The target is a DsrE/DsrF-like family protein from Halobacteria.

Target sequence: MTDAAILVLAGTESPADLGRVVNALQTTREFDEEGDDVELIFDGAGTQWVGKLEDEGHDYHALYDSVSHLVSACDYCVSAYDVDDSVAESAAERVDEYEGHPSVRSLVAEGAEVVTF

Starting minibinder sequence: QRKGAADSRPLRRARRKALRGLLEAGTIKKFEESEASREFVNPFAREVAEIFREVAREQAAASGDPDLKVEDLDKAELVRQAMKRYRRRNAN

Predicted starting complex, target first:
Amino acid sequence: MTDAAILVLAGTESPADLGRVVNALQTTREFDEEGDDVELIFDGAGTQWVGKLEDEGHDYHALYDSVSHLVSACDYCVSAYDVDDSVAESAAERVDEYEGHPSVRSLVAEGAEVVTF
Amino acid sequence: QRKGAADSRPLRRARRKALRGLLEAGTIKKFEESEASREFVNPFAREVAEIFREVAREQAAASGDPDLKVEDLDKAELVRQAMKRYRRRNAN
């Protein structure tokens, strides 16, 4: 059973967006370090972060890398935001659980805490 | 159409569990020793764990250190190669 799902919806265009993604990464790492079953899901505009964070030159690459084994991305949104190639080069799993998207409903139904950024 | 939504979630959990087991072991050698003694009720988890063992051993061989520390692993590449191998083996 999944204990927590950290859903990144923030886009990539502002310092506030960067702040939200950094908080999501740190929250994911905290759950993981405590031994919780956590998944980090990049959804919507958030799918654009995968390629950016996979760049070893990104200031937060190391933080992302510490949790990159927990990452999945919305299948529909990867296509919609035209980030197919960058996601394919990453460890992220493309997820189609409900009409092209992660199934937030099924996470809630199995008792996961869903936290959005 | 059935596009593996439910199937992919158990596989993702198995992936996370296998990598966590490796990281908790601290070295490739300790992971191999602990994985051999584990009982897995989920066939995805057993197969995924064995593939992670294979790929981790290959990274250790490339480094020349069979006790490669887990913080020195390329985790993203490990996950990518393991899942590619899993999918190829289960494509029939």
């Amino acid at each position: 059973m999944t204990d927590a799902a950290i859903l990144v919806l923030a886009g990539t265009e502002s310092p506030a967006d960067l702040g939200r993604v950094v908080n999501a990464l740190q929250t994911t790492r905290e759950f993981d370090e405590e031994g919780d079953d956590v998944e980090l899901i990049f959804d919507g505009a958030g799918t654009q972060w995968v390629g950016k964070l996979e760049d070893e030159g990104h200031d937060y690459h190391a933080l992302y890398d510490s949790v990159s084994h927990l990452v999945s991305a919305c299948d529909y949104c990867v296509s919609a935001y035209d980030v197919d190639d960058s996601v394919a080069e990453s460890a992220a799993e493309r997820v189609d659980e409900y009409e092209g998207h992660p199934s937030v409903r099924s996470l809630v139904a199995e008792g996961a805490e869903v936290v959005t950024f | 159409q059935r596009k593996g939504a439910a199937d992919s979630r158990p596989l993702r959990r198995a992936r996370r569990k296998a990598l966590r087991g490796l990281l908790e072991a601290g070295t490739i050698k300790k992971f191999e020793e602990s994985e051999a003694s584990r009982e897995f009720v989920n066939p995805f988890a057993r197969e995924v764990a064995e593939i992670f063992r294979e790929v981790a051993r290959e990274q250790a061989a490339a480094s020349g250190d069979p006790d490669l520390k887990v913080e020195d692993l390329d985790k993203a590449e490990l996950v990518r190669q393991a899942m590619k191998r899993y999918r190829r083996r289960n494509a029939n």

All structures and binding effects described here were predicted by computation, and none was measured in a laboratory.

## Round 1: R80P

R80P reduced predicted target engagement relative to the starting design, the first template. In the binder's fourth helix, R80 had rested against target E89 and hydrogen-bonded to its backbone. The variant could not be placed reliably, perhaps because proline both removes that bond and disrupts helices.

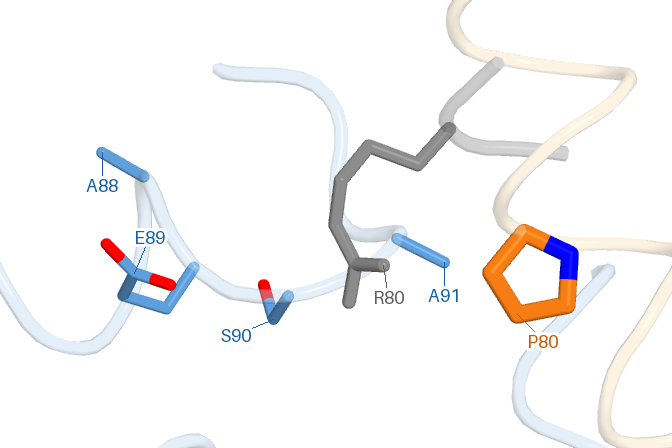
R80P laid onto the earlier pose, with the old side chain gray, the new one orange and target A88, E89, S90 and A91 blue. Each close-up shows one of several predicted models, with close polar atoms joined by dashes; the description keeps to bonds found in a majority of the models.

## Round 2: K75L

It seemed that K75L left modelled affinity lower. K75, also in helix 4, had only grazed target D65, S66 and H69. No dependable pose emerged with leucine, but a greasy side chain probably suits this polar, acidic patch less than a positive one.

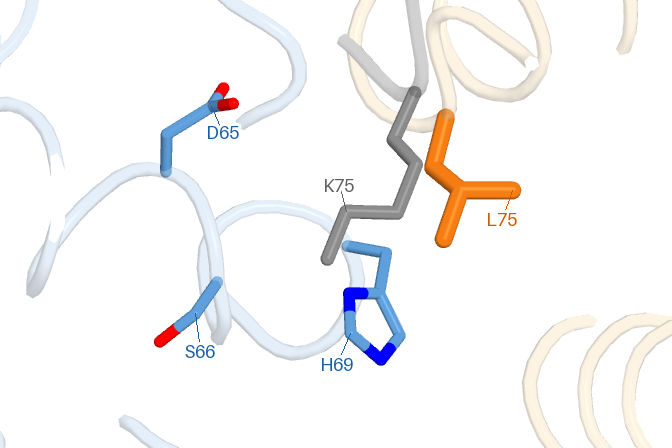
K75L beside target D65, S66 and H69.

## Round 3: A76E

With A76E, the predicted complex seemed more loosely bound. This helix 4 alanine had brushed target E54, S68 and A91. The variant's placement was uncertain, though glutamate may have crowded the site or been repelled by E54.

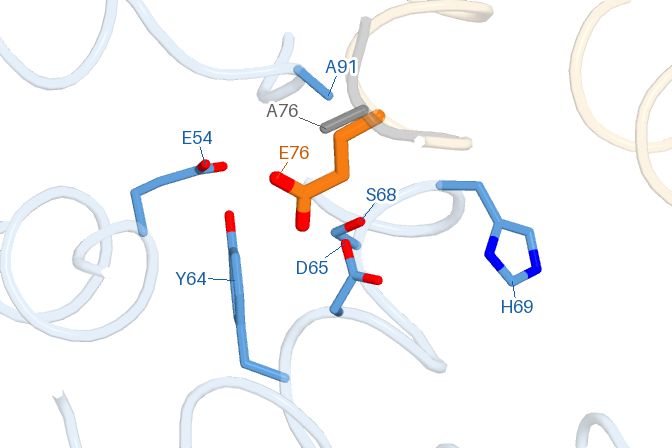
A76E laid onto the earlier pose, near target E54, D65, S68 and A91.

## Round 4: R13V

Against the template, R13V roughly tied on computed affinity and was not kept. In binder helix 1, R13 had leaned on target M1 and formed a salt bridge with E110, whereas valine only skimmed M1 and T2. New hydrogen bonds, from binder R9 to the target's S103 backbone and from binder R16 to target T2, may have compensated.

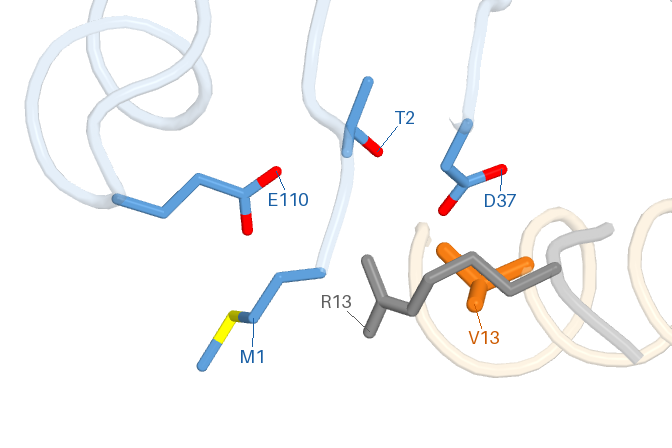
R13V with target M1, T2, D37 and E110.

## Round 5: R20S

With R20S, the binder was predicted to bind about as tightly, so the template stayed. R20, in helix 1, had made a salt bridge with target D32, touched G35 and hydrogen-bonded to the backbones of D32 and D36. Serine bonded to target H69 instead.

Elsewhere, binder K75 gained a hydrogen bond to target S68, while binder R15 and V79 lost contacts with target V71 and A91, respectively. Gains and losses apparently balanced.

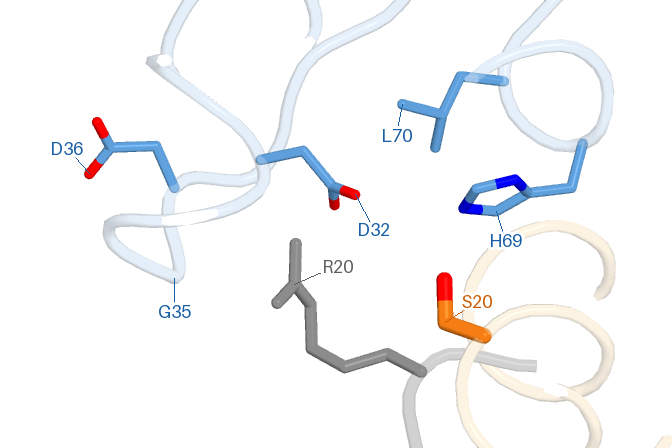
R20S with target D32, G35, D36 and H69.

## Round 6: L19V

L19V improved predicted target engagement and became the template. Both leucine and valine sat against target H69 from helix 1, but binder R15 now gained a hydrogen bond to the H69 backbone. The shorter side chain may have let its neighbor settle closer while preserving the packing.

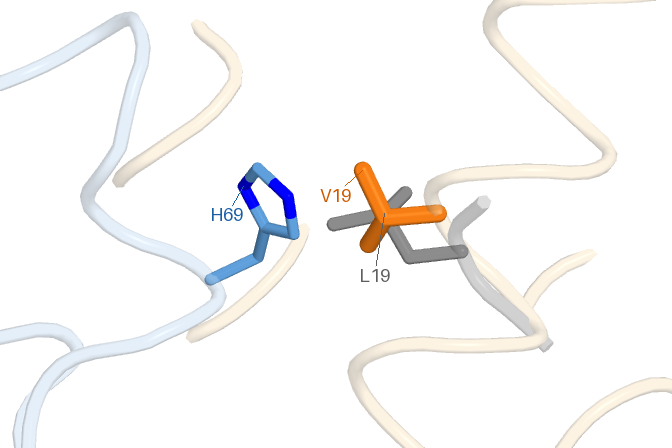
L19V beside target H69.

## Round 7: R12H

R12H appeared to leave computed affinity far lower. From helix 1, R12 had formed salt bridges with target E39 and E97 and lain across E93 and V95. The variant found no convincing binding position. Histidine is shorter and mostly uncharged at neutral pH, so it probably could not bridge those acids.

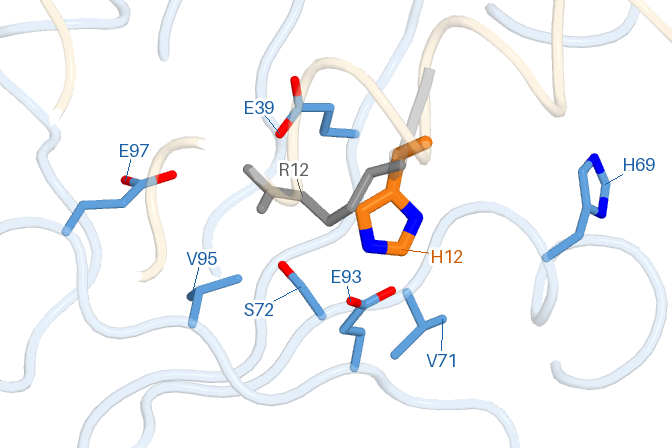
R12H among target E39, E93, V95 and E97.

## Round 8: K75R

With K75R, the modelled complex seemed much more tightly bound, and the replacement joined L19V in the template. Lysine had rested on target D65, hydrogen-bonding to its backbone and to H69. Arginine instead lay against target S66 and bonded to its backbone.

Arginine keeps the positive charge and offers a broader hydrogen-bonding group, which may fit this patch better. The contact swap alone hardly explains so large a gain.

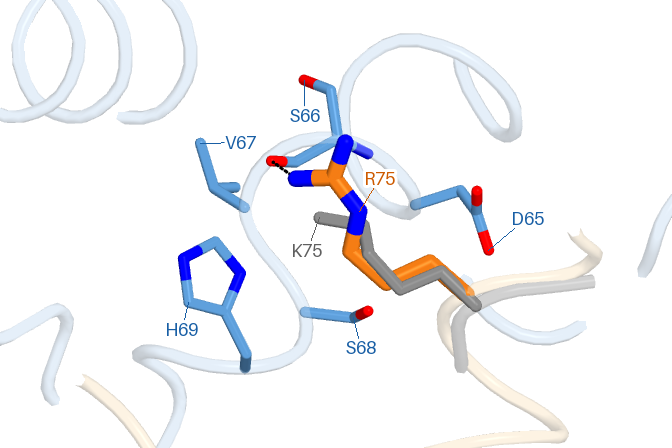
K75R with target D65, S66, S68 and H69.

## Round 9: A5I

Against the template, A5I lost heavily on predicted affinity. A5, in a binder loop, had made only glancing contact with target D96 and E97, and the variant had no trustworthy pose. A bulky hydrophobic group may be unwelcome beside those acids, though such light contacts leave the size of the loss unexplained.

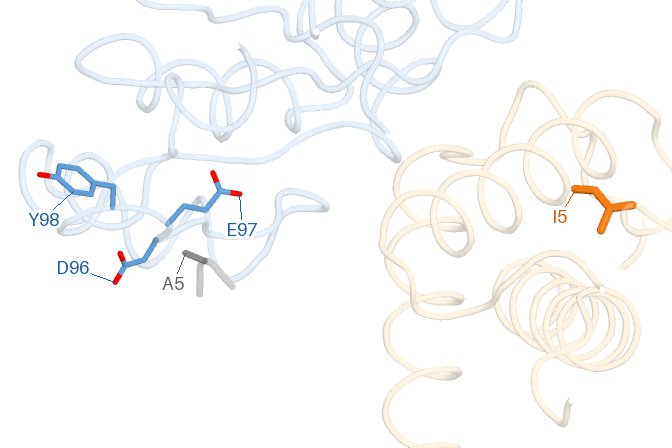
A5I laid onto the earlier pose, near target D96, E97 and Y98.

## Round 10: L73F

With L73F, the binder was predicted to bind far less tightly. This loop leucine had no lasting contact with the target, and the variant's position was unresolved, so the contacts offer no explanation. The larger ring might have disturbed the binder's own packing.

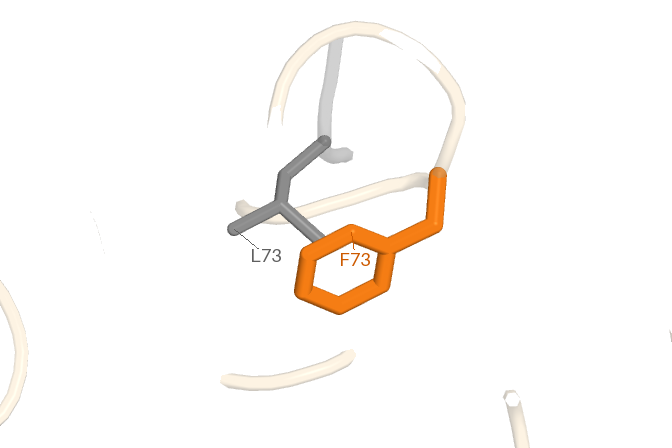
L73F, with no target residue close enough to draw.

## Round 11: R9S

R9S sharply reduced computed target engagement. In helix 1, R9 had formed salt bridges with target E97 and E110, hydrogen-bonded to S106 and pressed against L107. The variant could not be positioned with confidence. Serine presumably lacked the reach and charge to maintain that network.

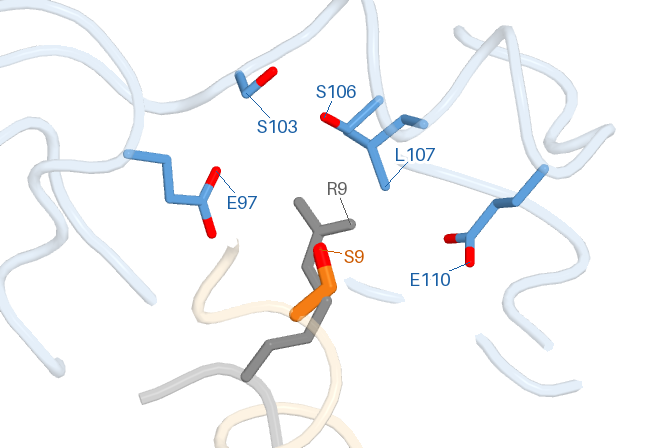
R9S with target E97, S106, L107 and E110.

## Round 12: D74S

It seemed that D74S left predicted affinity higher, and it was carried forward with L19V+K75R. This loop aspartate had sat close to target E56 and D65, which share its negative charge. Serine lightly touched D65, while binder R75 gained packing against that residue and the backbone of binder A76 bonded to target S68. Removing the repulsion probably let this stretch nestle closer.

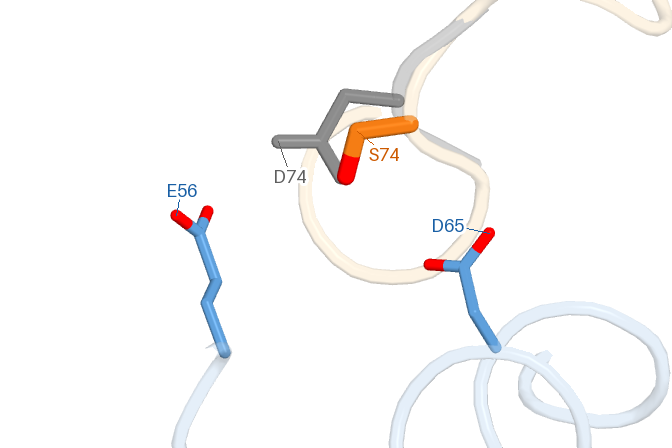
D74S near target E56 and D65.

## Round 13: R87F

With R87F, the computed complex seemed far more loosely bound. The salt bridge from this helix 4 arginine to target E93 gave way to a faint touch by phenylalanine. Binder R13 gained contact with target M1, but binder R15 lost its packing against target H69, and binder R16 and R20 lost interactions with target D37. The charge pair may have helped seat the whole binder.

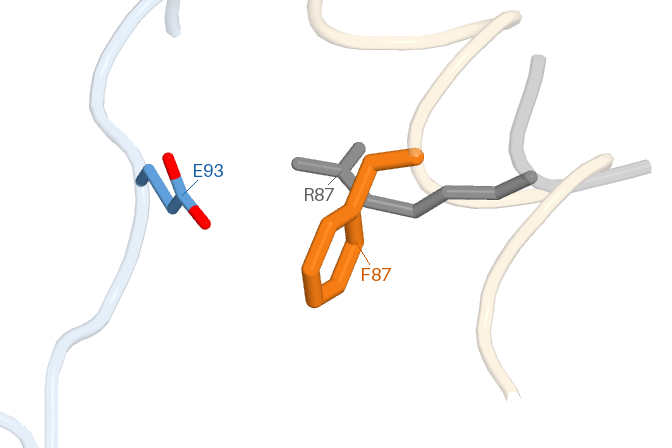
R87F beside target E93.

## Round 14: A76S

Against the template, A76S lost on modelled affinity. Serine kept alanine's backbone hydrogen bonds to target D65 and S68 and added side-chain bonds to E54 and D65. Binder R9 also gained a bond to the target's S103 backbone.

However, binder R80 lost its salt bridge with target E54, and binder R15 stopped packing against target H69. As with glutamate, a larger, more polar residue here may have cost its neighbors more than it contributed.

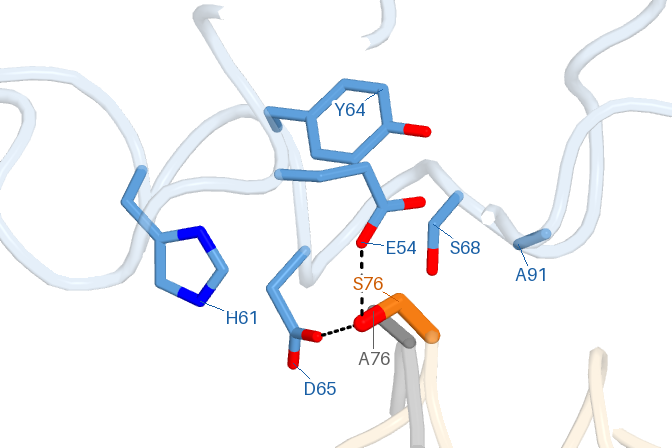
A76S with target E54, D65 and S68.

## Round 15: P66E

With P66E, the binder was expected to bind much less tightly. Neither residue at this loop position touched the target consistently, so the contacts do not account for the result. Proline's rigidity may have shaped the loop, or the added negative charge may have been unfavorable near an acidic target.

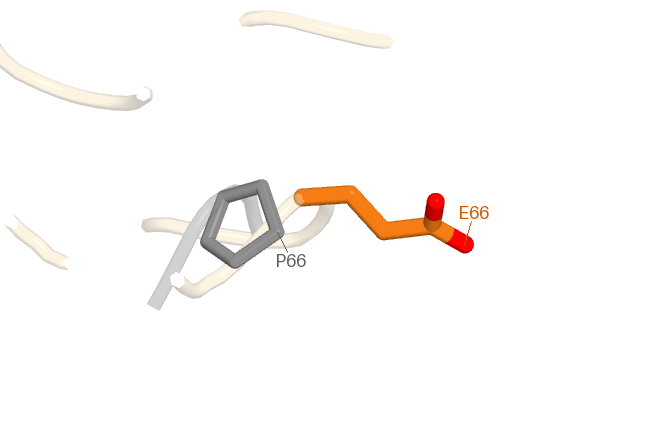
P66E, with no target residue near enough to show.

## Round 16: R15M

R15M greatly reduced predicted target engagement. From helix 1, R15 had rested on target H69 and hydrogen-bonded to the backbones of H69, V71 and A91. Methionine cannot donate such bonds and held no persistent contact, which likely drove the loss.

Binder R16 and R20 also lost interactions with target D37, as did binder R75 with target D65. New contacts from binder R13 to target M1 and D37, and from binder M83 to target E93, apparently could not compensate.

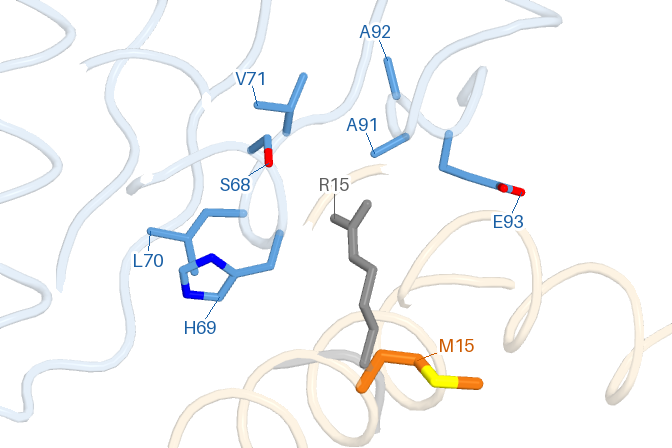
R15M with target H69, V71, A91 and E93.

## The final design

The best design carried L19V+D74S+K75R. It was predicted to bind far better than the start, with a confidently modelled interface.

Final sequence: QRKGAADSRPLRRARRKAVRGLLEAGTIKKFEESEASREFVNPFAREVAEIFREVAREQAAASGDPDLKVEDLSRAELVRQAMKRYRRRNAN

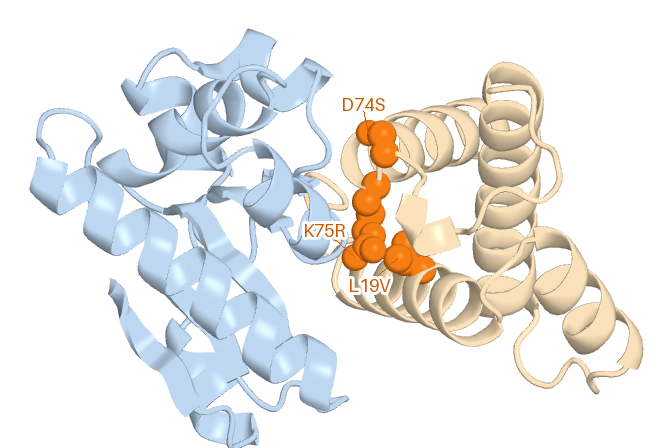
The final complex, with the target pale blue, the binder pale orange and the side chains changed by L19V+D74S+K75R as orange spheres.

## What this target wants

The predictions favored long, positive side chains that reach the target's acids and exposed backbone. On binder helix 1, that meant R9 against target E97, R12 against E39 and E97, and R15 against the backbones of H69, V71 and A91. On helix 4, it meant R75 by target D65 and S66, R80 by E54 and E89, and R87 against E93. Binder R13 and R20 were more forgiving, each tolerating the neutral replacement tried.

Around those arginines, the predictions preferred compact binder residues: valine at 19 against target H69, uncharged serine at 74 and alanine at 76. They disfavored negative charge facing the target's E54, E56 and D65 patch, proline at binder position 80, added bulk at loop positions 5 and 73, and glutamate in place of binder P66.